Designing a minibinder against a single-stranded DNA-binding protein

A lone tryptophan was the most distinctive residue of this site, a patch of β-strands and loops on the single-stranded DNA-binding protein from Erysipelotrichaceae. The starting binder, 75 residues long, paired a strand with the target's N-terminal strand and laid helices alongside it. All structures and binding changes described here were computed by a model, not measured.

Target sequence: MNLFCVVGEIEQKPELKETANGLKVAEVTLKVQRPFVNSEGYYDYDYIPIEMWRGAAETLCAVAEHGTWISAKGRISTRNHEKDGRTYINPVFIAENVKYLK

Starting binder: SSVLILLMGPPNNKRILRQFKEFLEEQLAEVEADIDAADDDDDLDDLEAEAEFLKAALAVVKAVIAKLEEDDDDS

Computed backbone of the complex, before any changes:
């Protein structure tokens, strides 16, 4: 089984895109605070890119703004890309269920 | 052979953590309904594993909220 859950703050308003097959897709980066203050007295953040498809992507782009908080549940998939004749495998966080927090 | 990840954002924001808890409760209720509706489905083991993960995630979130409420009482 492959599952992730996340809660975080949207960094930047997402843009709705469409694949060649007509499928809607959008990506948003979540700012996720680490639970500890660093040695300088500040909280550090992780920036987690989340991908959404179809109806979820459309809803994201309709409602999301900078600073919108969301909760998401989904799967970790992979995507290949080629560079210098080599194939690299990158993780992709695909959200399947999303709640927009007030 | 499972990959289970909980990325919990702001541990010091009870308002957000309570809404995340509500989201996890909603997701668990949906999974439990899918388990009840399963009719000889080969996916039942995956659904039950998802329900167990969501219960464990809820326990973590509840503990964090309780700790934050305890710290407020000390101030």
């Amino acid at each position: 089984m492959n599952l992730f859950c996340v809660v975080g703050e949207i960094e930047q308003k997402p843009e709705l895109k469409e694949t060649a097959n007509g499928l809607k897709v959008a990506e948003v980066t979540l700012k996720v605070q680490r639970p500890f203050v660093n040695s300088e007295g500040y909280y550090d953040y992780d920036y987690i890119p989340i991908e959404m498809w179809r109806g979820a992507a459309e809803t994201l782009c309709a409602v999301a703004e900078h600073g919108t908080w969301i909760s998401a549940k989904g799967r970790i998939s992979t995507r290949n890309h080629e560079k210098d004749g080599r194939t690299y495998i990158n993780p992709v966080f695909i959200a399947e269920n999303v709640k927009y927090l007030k | 052979s499972s990959v289970l990840i909980l990325l919990m954002g702001p541990p010091n924001n009870k308002r957000i953590l309570r809404q995340f808890k509500e989201f996890l409760e909603e997701q668990l209720a949906e999974v439990e309904a899918d388990i009840d509706a399963a009719d000889d489905d080969d996916d039942l083991d995956d659904l039950e594993a998802e329900a167990e993960f969501l219960k464990a995630a809820l326990a973590v979130v509840k503990a964090v909220i309780a700790k934050l409420e305890e710290d407020d009482d000390d101030s």

Each design was compared with the parent sequence, meaning the best binder up to that point. Mutations were always made in the binder.

Design 1. Together, Leu7 to Val, Phe23 to Met and Asp46 to Gln lowered predicted affinity sharply. In the parent, strand residue Leu7 lay against target Val6 and Ile48, Phe23 in the first helix covered target Ser71 to Lys73 and Asn97 to Lys99, and Asp46 in the second helix grazed target Met1. The variant could not be placed reliably on the target, and no single mutation could be blamed.

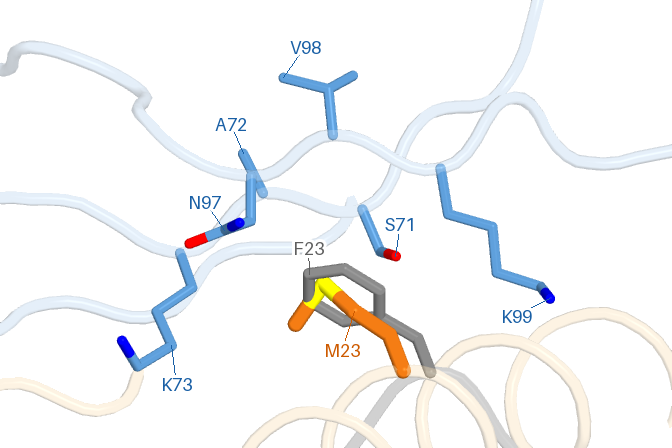
Phe23 to Met near target Ser71, Lys73, Asn97 and Lys99, with the old side chain gray, the new one orange and target residues blue. Here and below, any dashes link polar atoms that lie close in one sampled model; the discussion ignores those that don't recur across predictions.

Design 2. Glu50 to Tyr weakened predicted binding. From the second helix, the glutamate had formed a salt bridge with target Lys73. Tyrosine rested on target Met1 and Leu3 instead, and that packing apparently did not make up for the lost charge pair.

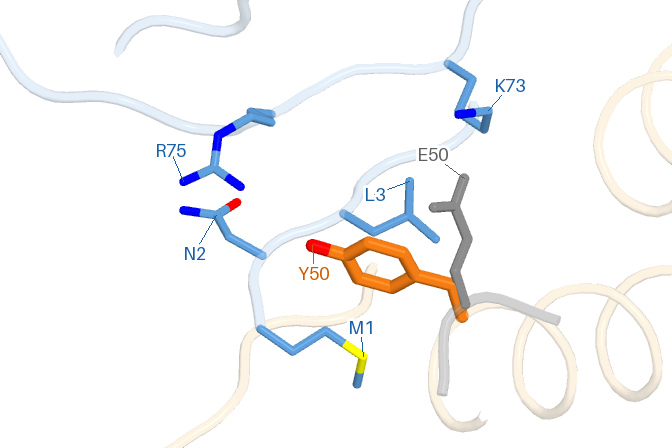
Glu50 to Tyr, with target Met1, Leu3, Lys73 and Arg75.

Design 3. With Ile16 to Tyr in place, the binder was predicted to roughly match the parent sequence. Both side chains reached from the first helix to target Trp69 and Leu101, and binder Pro10 picked up a contact with target Gln33. This hydrophobic patch seemed to accept either an aliphatic or an aromatic partner. Ile16 stayed.

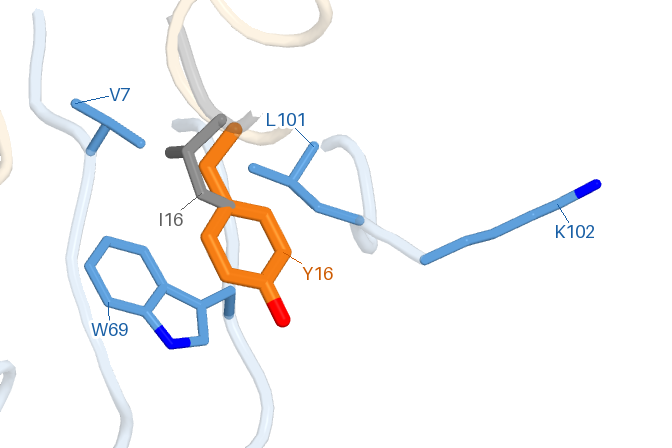
Ile16 to Tyr, with target Trp69 and Leu101.

Design 4. For the Glu50 to Leu variant, binding was expected to be weaker than the parent's. Leucine touched target Leu3 but could not pair with target Lys73, which also lost its hydrogen bond from binder Gln27. Nonpolar contact again seemed a poor trade for the polar partners of that lysine.

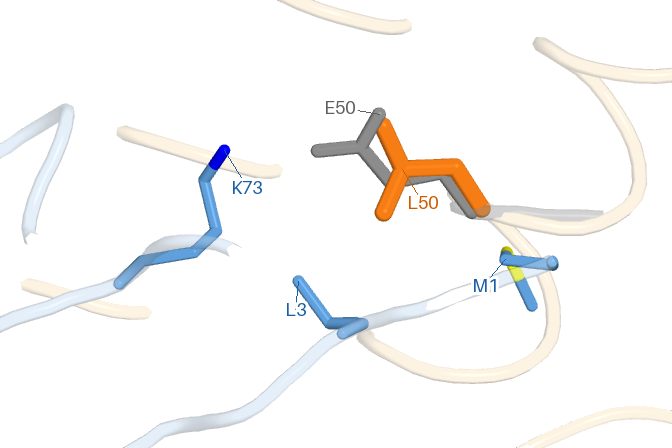
Glu50 to Leu, with target Met1, Leu3 and Lys73.

Design 5. Combining Pro10 to Tyr, Phe20 to Asn and Gln27 to Leu brought a large drop in predicted affinity. Loop residue Pro10 had touched target Trp69. In the first helix, Phe20 had covered target Val6, Val7 and Ser71, while Gln27 had hydrogen-bonded to target Lys73. A small amide is a poor cover for valines, and leucine's side chain cannot hydrogen-bond. These remained possible causes only, since the model found no dependable arrangement for the complex.

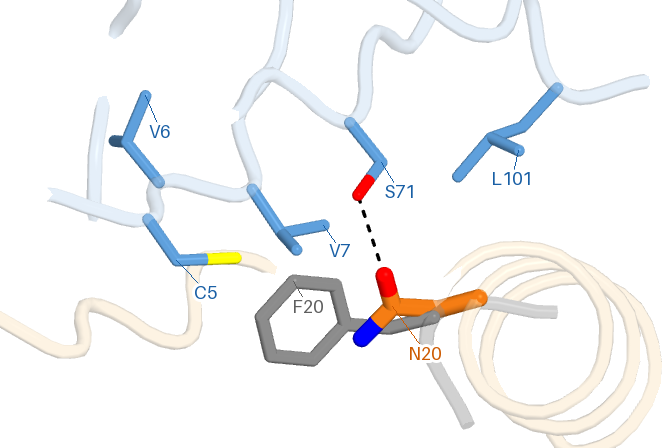
Phe20 to Asn, with target Val6, Val7 and Ser71.

Design 6. Ser2 to Asn, Leu4 to Phe and Pro10 to Asn together improved predicted binding. Asn2 kept the hydrogen bond to the backbone of target Met1, and Phe4, on the strand, lay over target Met1 and Leu3 as leucine had. Asn10 left target Trp69, met target Pro35 and formed a backbone hydrogen bond with target Gln33. Proline lacks a backbone NH, so replacing it may have enabled that bond, although the credit could not be divided among the mutations. All three were carried forward in a new parent sequence.

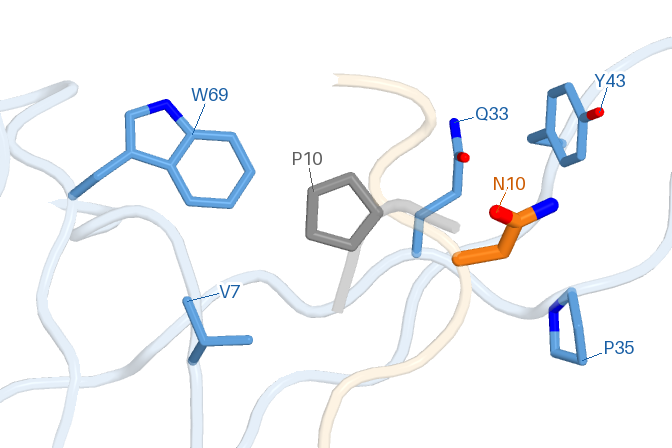
Pro10 to Asn, with target Gln33, Pro35 and Trp69.

Design 7. With Glu50 to Gln, the binder underperformed the parent sequence in the prediction. Glutamine has nearly the shape of glutamate but no charge. It packed against target Met1 and Leu3, while the salt bridge to target Lys73 disappeared, as did hydrogen bonds from binder Asn2 and Gln27. Taken with the tyrosine and leucine results, this pointed to the negative charge as the useful feature.

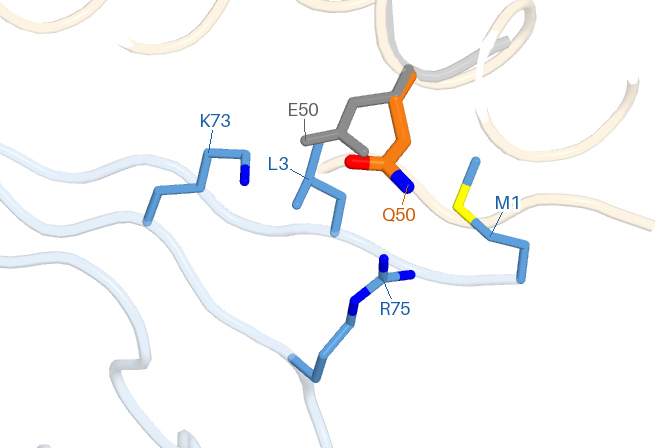
Glu50 to Gln, with target Met1, Leu3 and Lys73.

Design 8. The Phe4 to Tyr variant was expected to bind more weakly than the parent. The ring stayed on target Leu3 but lost target Met1, perhaps because the added hydroxyl suited this nonpolar spot poorly. Farther away, binder Glu22 lost its salt bridge to target Lys99, so the cause may not have been purely local.

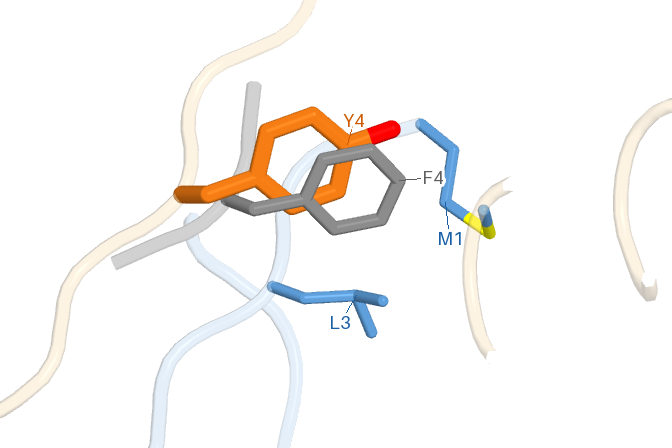
Phe4 to Tyr, with target Met1 and Leu3.

Design 9. Changing Leu7 to Ala lowered predicted affinity. The backbone hydrogen bonds to target Cys5 and Val7 survived, as did contact with target Val6, but the methyl group fell short of target Ile48. Binder Leu6 also came away from target Cys5. The strand probably needed a side chain large enough to fill the hydrophobic space beside it.

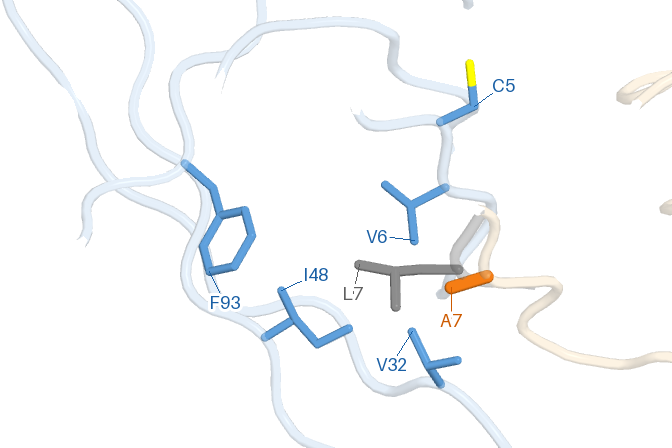
Leu7 to Ala, with target Val6, Val32 and Ile48.

Design 10. Phe23 to His had little effect on predicted binding. The imidazole occupied much the same patch as the phenyl ring, giving up packing on target Lys73 but hydrogen-bonding to target Ser71 and Asn97. On this partly polar surface, the gains and losses seemed to balance. Phe23 was retained.

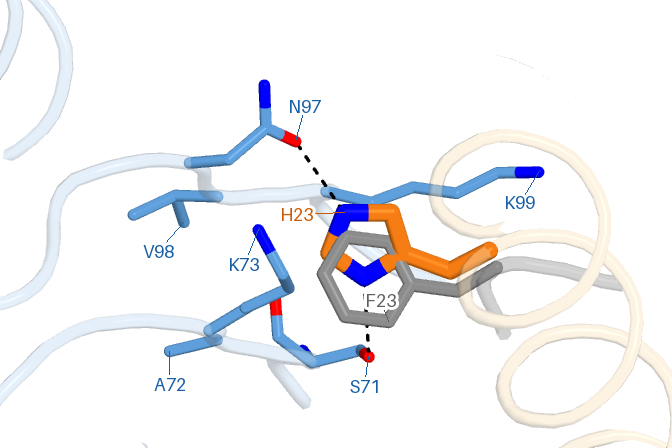
Phe23 to His, with target Ser71, Lys73, Asn97 and Lys99.

Design 11. With Leu6 to Phe, Leu7 to Ile and Ala57 to Leu in place, the binder was predicted to fall far below the parent sequence. Ile7 added target Val32 to its contacts. Phe6 only brushed target Cys5, which Leu6 had packed against, while Leu57 newly reached that cysteine from the second helix. Binder Leu24 lost target Cys5, and binder Phe20 lost target Val6. Crowding around the cysteine was plausible, though this design alone could not identify the cause.

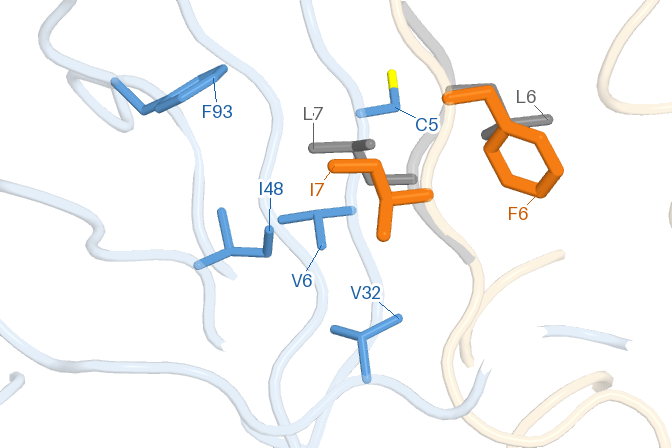
Leu7 to Ile and Leu6 to Phe, with target Cys5, Val6, Val32 and Ile48.

Design 12. For the Asn10 to Arg variant, expected binding was on par with the parent's. Arginine preserved both the backbone hydrogen bond with target Gln33 and the contact with target Pro35. Such different side chains faring alike suggested that this loop position worked mainly through its backbone. Asn10 remained.

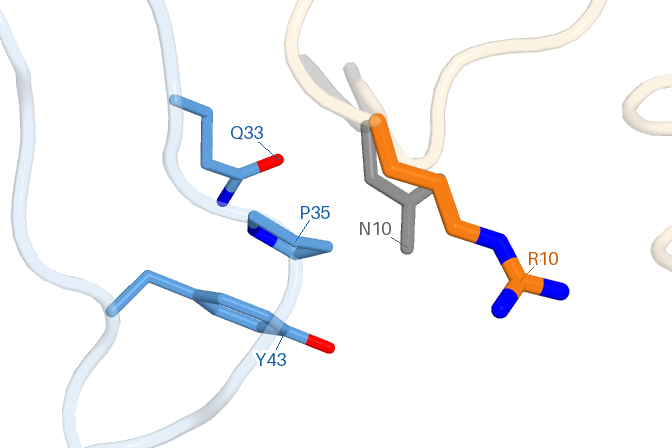
Asn10 to Arg, with target Gln33 and Pro35.

Design 13. Together, Ser1 to His, Val3 to Ala and Leu7 to Val reduced predicted affinity. At the N-terminus, His1 lost serine's glancing contact with target Met1. Ala3 and Val7 of the binder kept their strand pairing, and the latter touched target Val32 as well as Val6 and Ile48. These contacts did not readily explain the decline. Alanine's weaker preference for strands, or valine's smaller bulk than leucine, may have contributed.

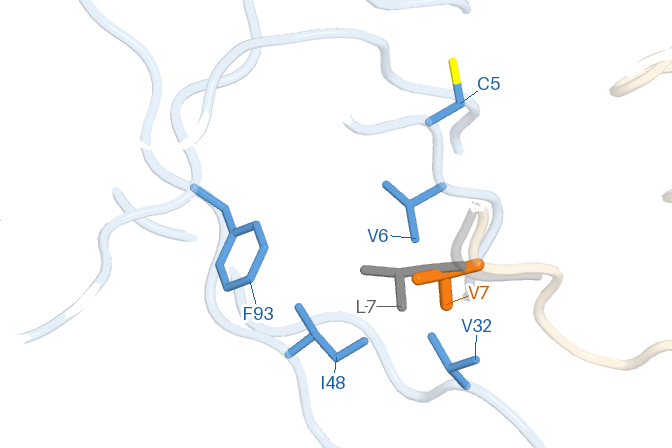
Leu7 to Val, with target Val6, Val32 and Ile48.

Design 14. Leu7 to Ile improved predicted binding. Isoleucine kept the backbone pairing and the contacts with target Val6 and Ile48, and added target Val32. It has leucine's bulk, but its β-branched shape favors strands and may have fitted this pocket better. The loss in design 11 therefore probably arose from Phe6, Leu57 or the combination of changes. Ile7 joined the parent sequence.

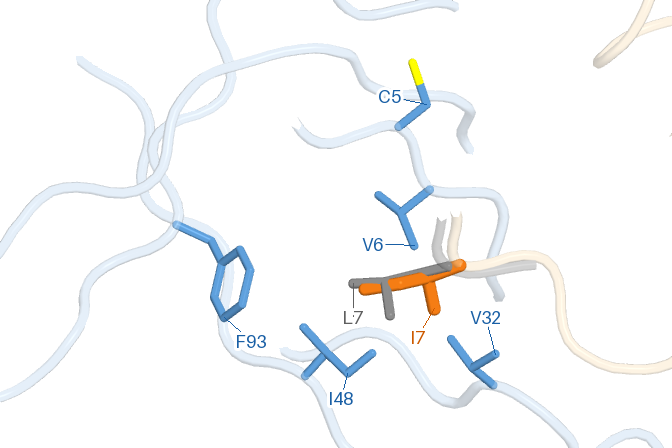
Leu7 to Ile, with target Val6, Val32, Ile48 and Phe93.

Design 15. With Pro11 to Ile, the binder was predicted to outperform the parent sequence. This loop proline had made no lasting contact in the parent, whereas isoleucine settled against target Trp69, whose broad indole ring suits a hydrophobic partner. Nearby, binder Leu6, Ile7 and Met8 gained contacts with target Cys5, Phe93 and Val7, respectively, suggesting that the whole segment sat more snugly. Ile11 was carried forward.

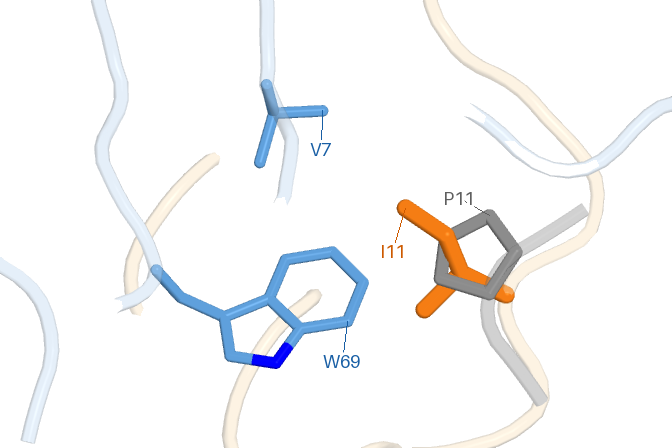
Pro11 to Ile, with target Val7 and Trp69.

Design 16. The Asp72 to Glu variant was expected to bind about as well as the parent. Neither side chain, late in the second helix, made steady contact with the target, so lengthening it at the same charge presumably changed little. Asp72 was kept.

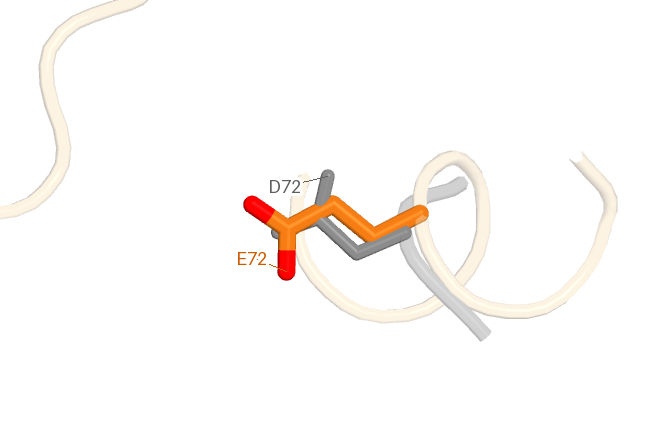
Asp72 to Glu, with no target residue close enough to be drawn.

Design 17. Changing Val3 to Asn left predicted affinity essentially unchanged. Backbone pairing with target Met1 and Leu3 persisted, and a hydrogen bond to target Asn2 replaced valine's packing on it. Binder Phe53 lost contact with target Leu3. This strand position appeared to tolerate a polar side chain, but the parent kept its valine.

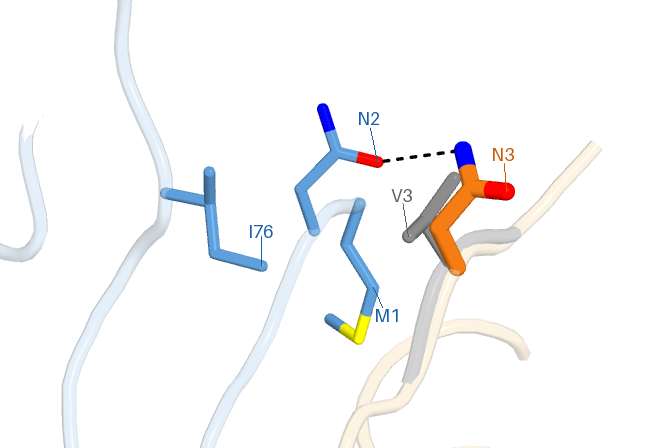
Val3 to Asn, with target Met1, Asn2 and Ile76.

Design 18. Ala38 to Thr had no appreciable effect on predicted binding. The residue sat in the loop between the helices and had no stable target contact before or after, which probably left the added hydroxyl nothing to engage. The mutation was not adopted.

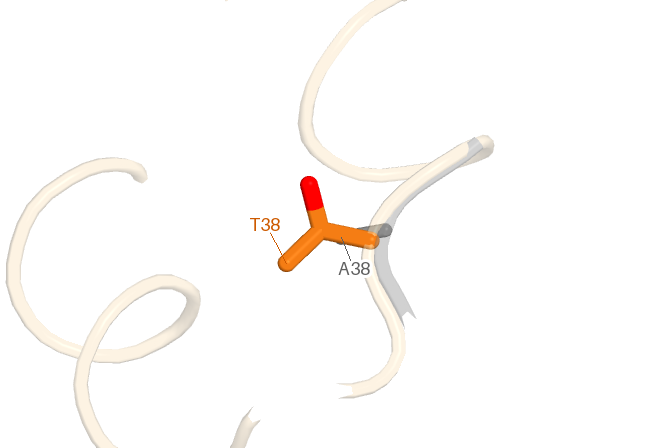
Ala38 to Thr, with no target residue within drawing range.

Design 19. With Arg15 to Glu in place, the binder roughly matched the parent sequence in the prediction. From the first helix, arginine had hydrogen-bonded to the backbone of target Lys102, the last residue of that chain. Glutamate only skimmed it. Since even a charge reversal was tolerated, this bond probably contributed little. Arg15 stayed.

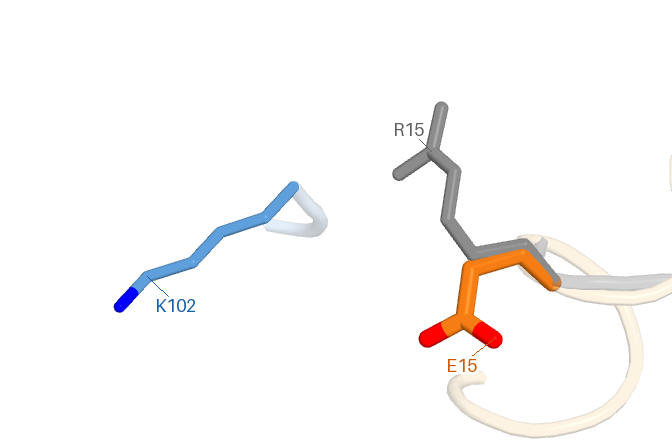
Arg15 to Glu, with target Lys102.

The best binder overall was design 15, which carried Ser2 to Asn, Leu4 to Phe, Leu7 to Ile, Pro10 to Asn and Pro11 to Ile. Its interface was modelled with confidence, and it was predicted to bind far better than the starting binder.

Final binder: SNVFILIMGNINNKRILRQFKEFLEEQLAEVEADIDAADDDDDLDDLEAEAEFLKAALAVVKAVIAKLEEDDDDS

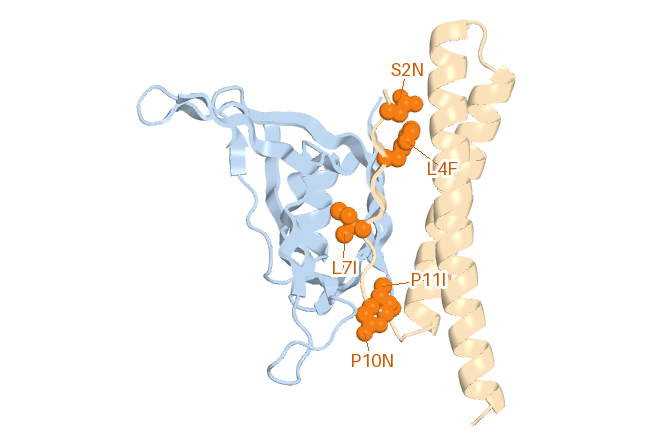
The final complex, with the target pale blue, the binder pale orange and side chains that differ from the start shown as orange spheres.

What the predictions favored was a binder strand paired through its backbone with target Met1, Leu3, Cys5 and Val7, and backed by well-fitted hydrophobic side chains. Isoleucine did best at binder position 7, against target Val6, Val32, Ile48 and Phe93. Phenylalanine was preferred to tyrosine at position 4, over target Met1 and Leu3. In the following loop, asparagine or arginine at position 10 allowed a backbone bond to target Gln33, and isoleucine at position 11 covered target Trp69.

On the binder's helices, the predictions favored a negative charge at position 50, opposite target Lys73. Position 16 accepted isoleucine or tyrosine against target Trp69 and Leu101, and position 23 accepted phenylalanine or histidine near target Ser71 and Asn97. The best design also retained Phe20 on the target's valines, Gln27 beside target Lys73, and Glu22 and Glu26 paired with target Lys99, although none was tested alone.

The predictions argued against removing the charge at binder position 50, shrinking position 7 to alanine or adding a hydroxyl to the ring at position 4. Less certainly, they also disfavored extra bulk at binder positions 6 and 57, around target Cys5.